Substitutions in a minibinder against mannose-6-phosphate isomerase

The target is mannose-6-phosphate isomerase.

Target sequence: MERELIGNRPWGMYMILLETPYTKVKKIVVNPNQKLSLQYHNHRSEVWTIVKGDGVFTNGKNLDYVVFVGDIIEIKQGDCHRITAGDEGVTFIEVQLSPNGTFDEDDIVRIEDDYGRVGGS

Starting binder: DVVELKEIRRELKEAVREFPVRELRILLRFLDRVDDGDNDPKKLESLIFSLEKIIDRFKDNPKLRAVLIAILELVKRARDEVEREERRQ

All structures were computed, as was every verdict on whether binding rose, fell or held, so nothing here was measured.

In the K42Y/E45L/F49Y mutant, predicted recognition of the target was poorer than in the starting binder, the first reference. All three positions lie on binder helix 3. L45 still rested on target L63, and Y49 on L63 and Y65. However, K42 had hydrogen-bonded to the backbone of target K61 and N62, whereas Y42 only grazed L63. Losing those bonds may have contributed.

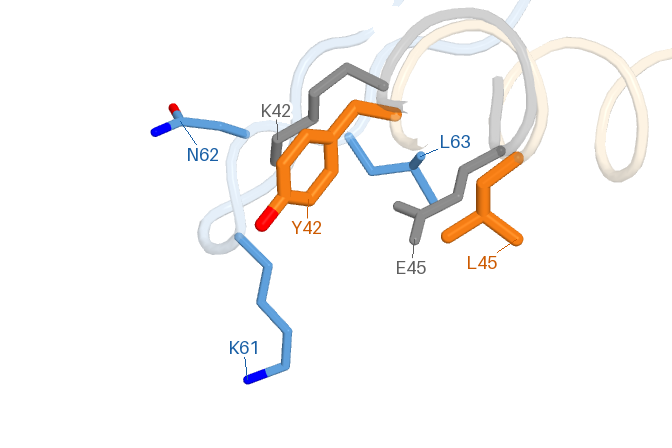
K42Y and E45L near target K61, N62 and L63, with old side chains gray, new ones orange and target residues blue. In every panel, a dashed line is a polar contact in that particular model; the discussion ignores those that don't recur across predictions.

Predicted binding after F30I/K53I deteriorated sharply, and no reliable complex emerged. F30, on helix 2, had covered target V56 and V66. K53, on helix 3, had lain against target Y65 and formed a salt bridge with D71, which isoleucine cannot do. Either substitution could have been responsible.

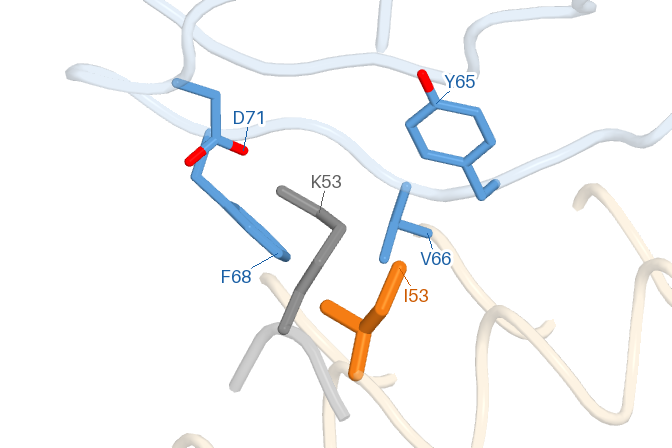
K53I with target Y65, V66, F68 and D71.

Modelled with the target, S50M/K53I/R57T seemed a far weaker binder, with no dependable placement. On helix 3, S50 had hydrogen-bonded to the backbone of target V66, while R57 had touched F68, bonded to the V69 backbone and paired with D71. This mutant removed both positive partners of D71, a plausible cost.

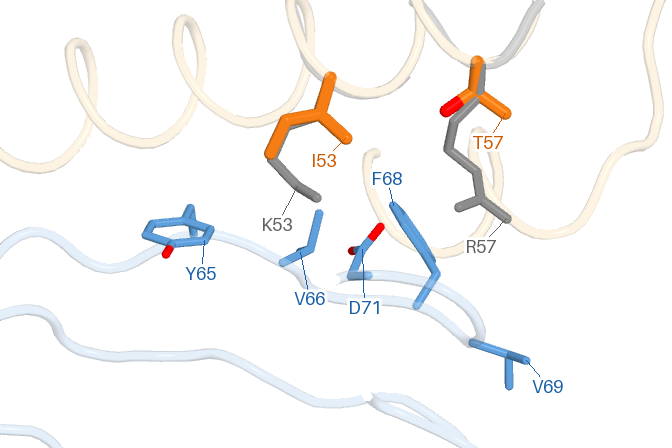
R57T and K53I, overlaid on the reference pose, with target Y65, F68, V69 and D71.

Benchmarked against the reference, F30I ranked higher for predicted binding and replaced it. Isoleucine kept target V56 and V66 and added D64 and Y65, so the compact, branched side chain apparently fitted this strand better than a ring. Binder R25 gained a salt bridge to target D87, while K42 lost its bond to target K61 and K53 left target Y65. The result also cast suspicion on K53I in the earlier pair.

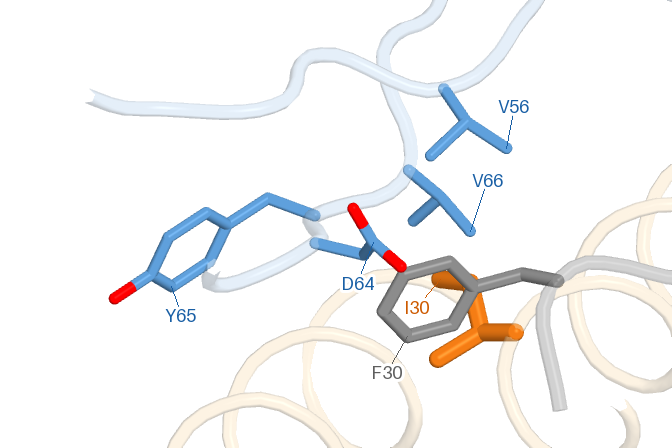
F30I, with the old binder overlaid on the new pose, beside target V56, D64, Y65 and V66.

In R22I/I30M/R57L, computed recognition was much poorer, and the binding mode was unresolved. R22, on helix 2, had paired with target D54 and touched E88, and R57 had rested on F68. Two charges disappeared along with the branched shape at position 30, so the cause was unclear.

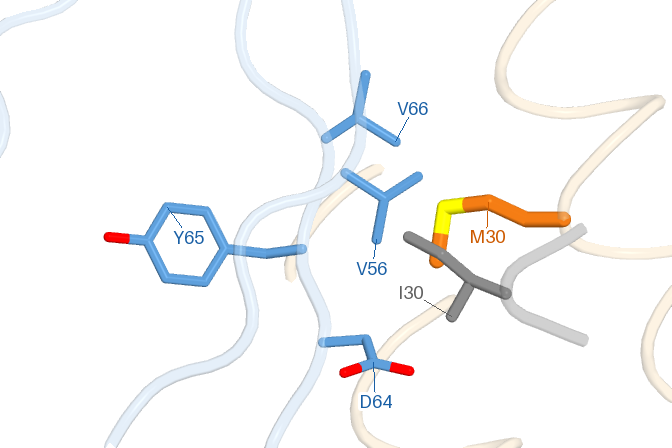
I30M among target V56, D64, Y65 and V66.

Expected binding after E23V/R25Y/I54Y fell steeply, leaving no credible pose. E23 on helix 2 and I54 on helix 3 had both contacted target F68, with I54 also reaching V66. Tyrosine may have been too bulky there, and Y25 could not replace the salt bridge to target D87.

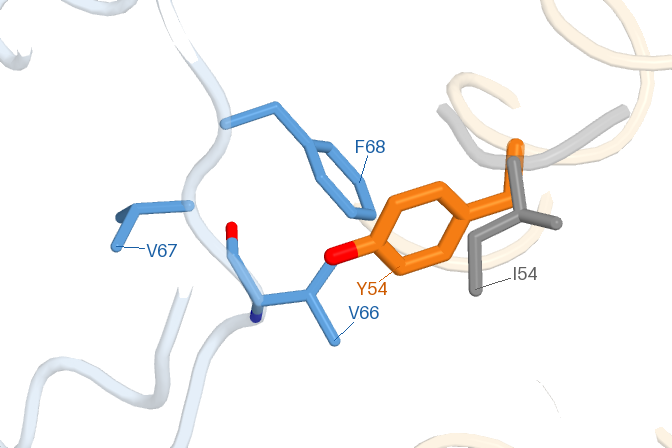
I54Y, overlaid on the reference pose, with target V66, V67 and F68.

The R57T mutant appeared a much weaker binder in the model and could not be placed with confidence. In the reference, R57 simply packed against target F68. A short threonine probably could not reach that ring, though the missing charge may also have mattered. Position 57 thus became a suspect in both earlier triples that changed it.

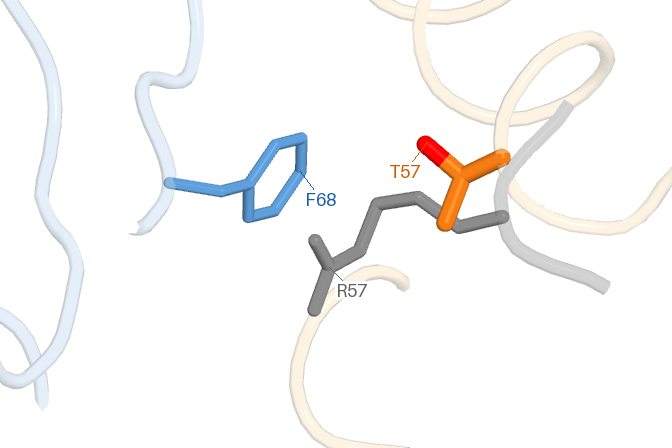
R57T beside target F68.

Against the reference, R22L/L27T/S50N ranked far lower for predicted binding, without a trustworthy complex. Binder L27, on helix 2, had only brushed target V66. The likelier costs were the R22 salt bridge to target D54 and the close fit of S50 against the V66 backbone.

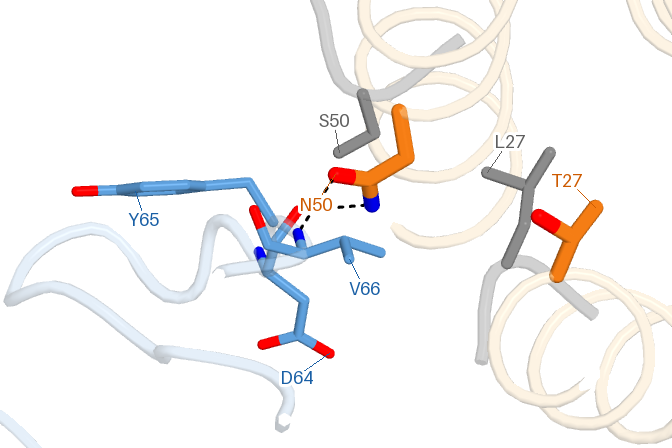
S50N and L27T near target D64, Y65 and V66.

With I30F/S50K/K53Q, predicted recognition was far poorer, and no convincing pose remained. This restored the less favored phenylalanine and put a long lysine where serine had sat against target V66. It also removed the charge of K53, which had paired with target D71 while contacting F68 and the V66 backbone.

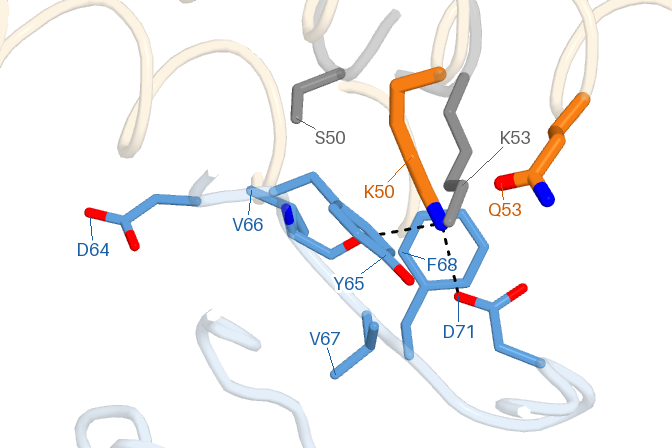
S50K and K53Q with target Y65, V66, F68 and D71.

Computed binding after E23R/K43R deteriorated. R23 still touched target F68, and R43, on helix 3, turned a glancing contact into a hydrogen bond to the target N62 backbone. Binder I26 gained target V56 while I54 lost V66. These contacts did not readily explain the decline.

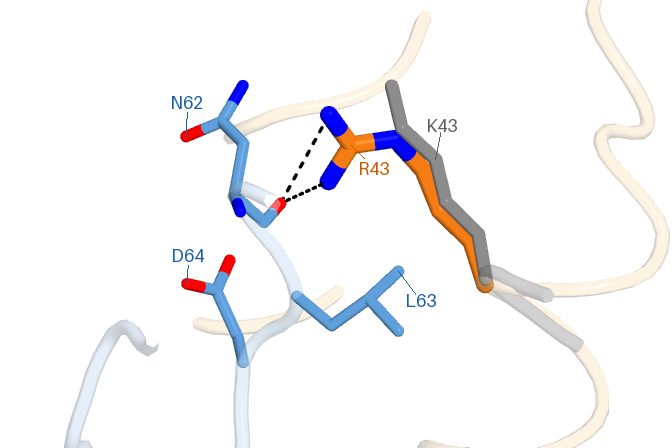
K43R near target N62, L63 and D64.

In the modelled complex, E23S/K42R/I54L seemed a weaker binder. R42 kept the contact with target L63, but S23 left F68 and only grazed D54. L54 scarcely reached target F68, where isoleucine had packed on both it and V66. Thinner coverage of F68 was a reasonable explanation.

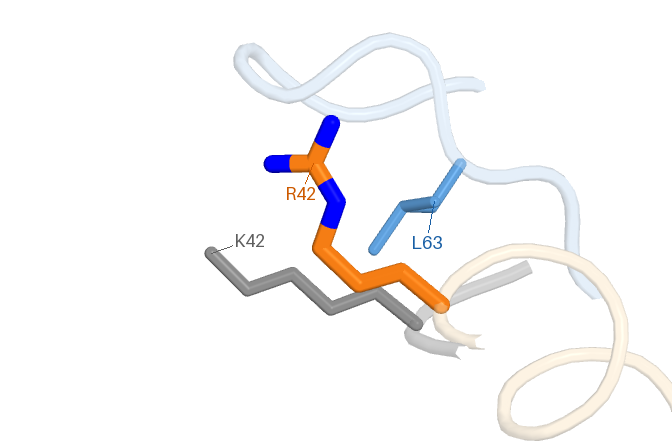
K42R beside target L63.

K42Y alone ranked about level with the reference for predicted binding and was not kept. Both side chains packed on target L63. By now K42 no longer made its original backbone bonds, so tyrosine presumably had little to disrupt.

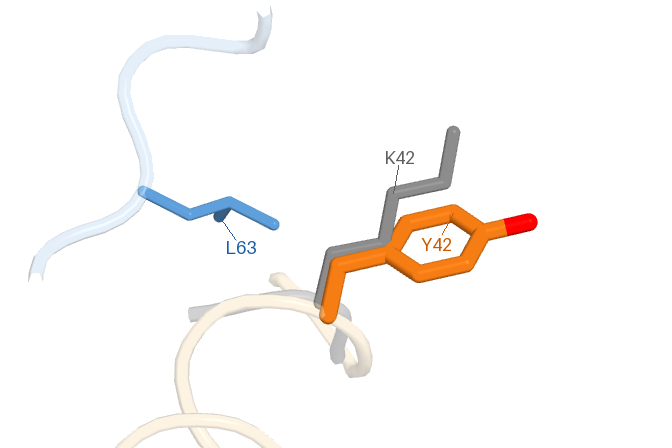
K42Y beside target L63.

In F49W/K53R, predicted recognition improved, and this mutant became the reference. The larger W49 kept target Y65 and extended to V66. R53 retained the D71 salt bridge and F68 contact, and packed on V66 instead of bonding to its backbone. Both offered more surface while preserving aromatic or positive character, and neither could be credited alone.

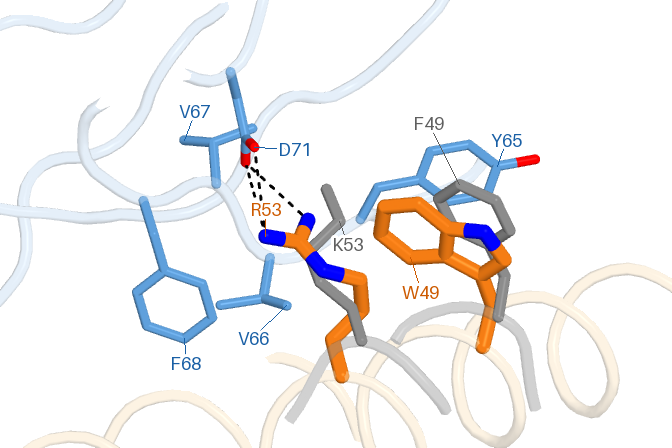
K53R and F49W with target Y65, V66, F68 and D71.

Predicted binding after I26L/D32E/S50D dropped heavily, with no reliable docking. On helix 2, I26 had packed on target D54 and V66, while D32 had no lasting contact. Aspartate at 50 would put a negative charge against the target V66 backbone, a possible liability.

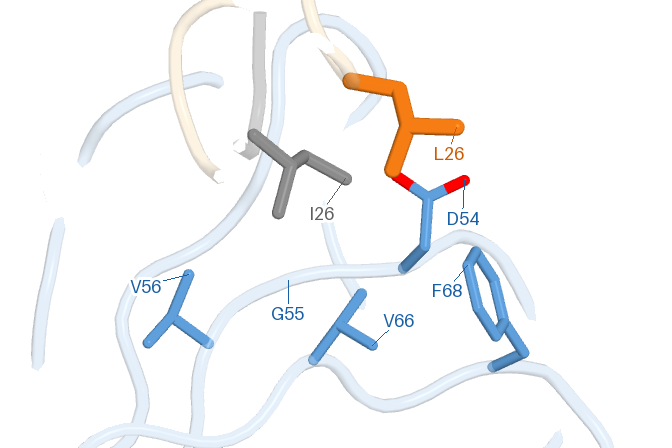
I26L, overlaid on the reference pose, with target D54, G55, V56, V66 and F68.

Modelled with the target, D1G/I26L/G37R seemed a stronger binder and became the reference. L26 kept target D54 and V66 and added G55, V56 and F68. Binder I30, W49 and R53 lost contact with target V66, while I54 regained it. Positions 1 and 37 lie in loops and made no persistent target contact before or after. Leucine's broader packing was the likeliest cause, though it was not isolated.

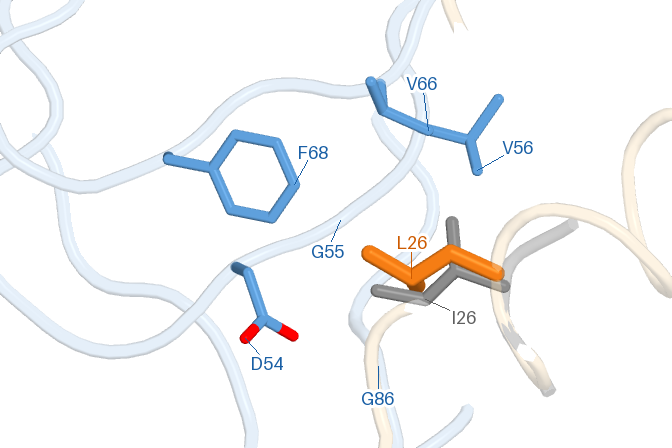
I26L among target D54, G55, V56, V66 and F68.

Compared with that reference, S50D ranked lower for predicted binding. Aspartate still bonded to the target V66 backbone and added Y65, but binder L26 lost target F68 and R25 lost its packing on D87. Despite new backbone bonds from binder R29 and R53, the larger, charged residue seemed to suit this tight spot less well than serine.

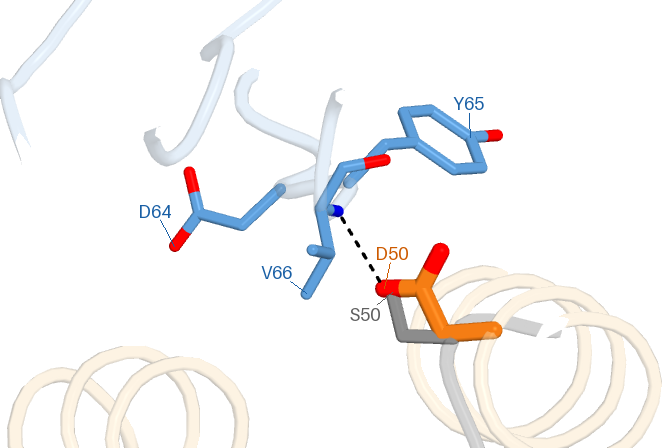
S50D beside target D64, Y65 and V66.

In R33N/K42D/S50D, computed recognition was poorer. R33, on helix 2, had hydrogen-bonded to target N62 and formed a salt bridge with D64, whereas N33 held no steady contact. D42 still touched target L63, and binder S46 lost its bond to the D64 backbone. Since S50D was unfavorable alone, the cost of the other two remained uncertain.

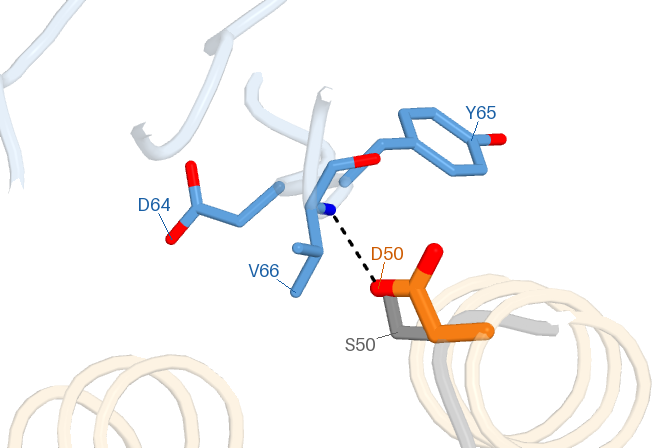
S50D in the triple mutant, with target D64, Y65 and V66.

Predicted binding after R57K remained comparable, and the reference stood. Lysine packed on target F68 as arginine had. Set beside R57T, this suggested that the position needed length, positive charge or both, rather than arginine specifically.

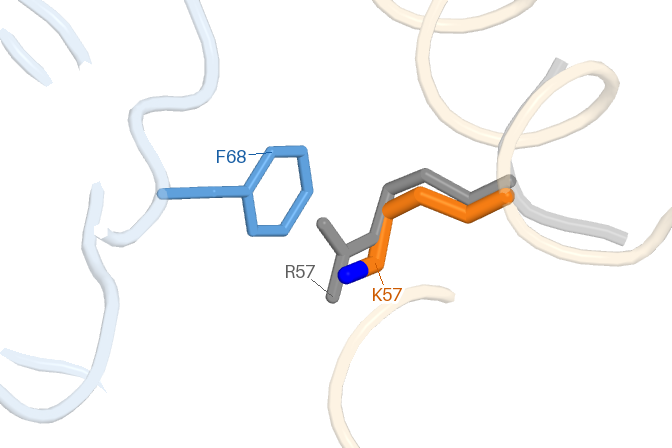
R57K beside target F68.

The modelled R29K/R57K mutant seemed no different as a binder and was not adopted. On helix 2, K29 reproduced the hydrogen bond to target N33 and the packing on V56, while K57 stayed on F68. Binder I54 lost target V66 without evident cost.

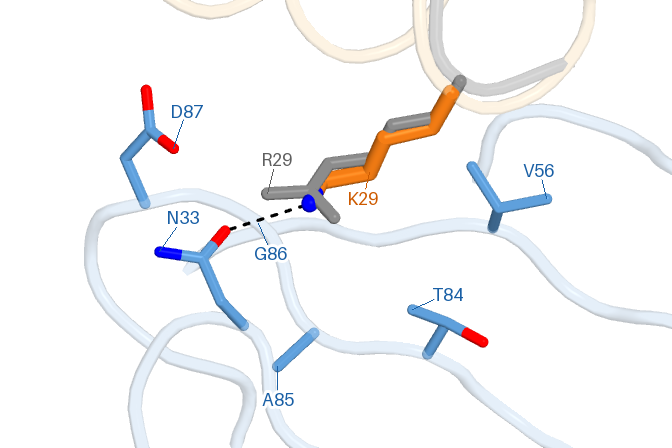
R29K near target N33, V56, T84 and D87.

The best design carried D1G/I26L/F30I/G37R/F49W/K53R. Its predicted binding was far better than that of the starting binder, and its interface was modelled with confidence.

Final binder: GVVELKEIRRELKEAVREFPVRELRLLLRILDRVDDRDNDPKKLESLIWSLERIIDRFKDNPKLRAVLIAILELVKRARDEVEREERRQ

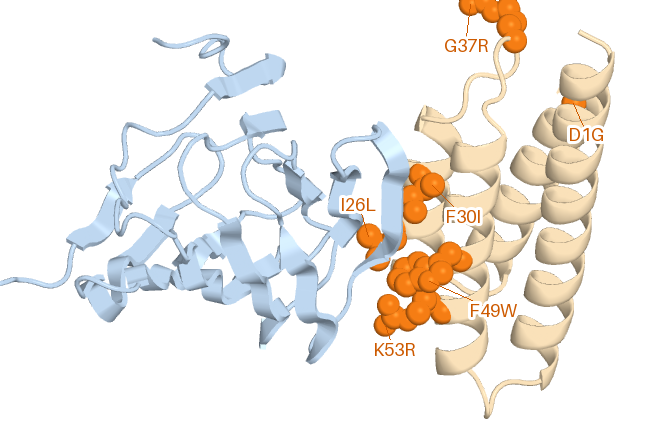
The final complex, with the target pale blue, the binder pale orange and side chains that differ from the start as orange spheres.

Overall, the predictions favored close hydrophobic coverage of target V56, Y65, V66 and F68. The best design supplied it through binder L26, I30, W49 and I54, with E23 also touching F68. Isoleucine was preferred to phenylalanine at 30, while leucine at 26 and tryptophan at 49 were supported only in combinations. Binder position 50 did best as a small, neutral serine bonding to the target V66 backbone.

Around that patch, the favored designs met target acids with positive side chains: binder R22 with D54, R25 with D87, R33 with D64 and R53 with D71. Arginine or lysine served at binder positions 29 and 57, and 42 tolerated tyrosine once F30I was present. The predictions argued most directly against threonine at 57 and aspartate at 50. Mutants that removed the charge at 22, 25, 33 or 53, or replaced E23 or I54, also fared worse, though always alongside other substitutions.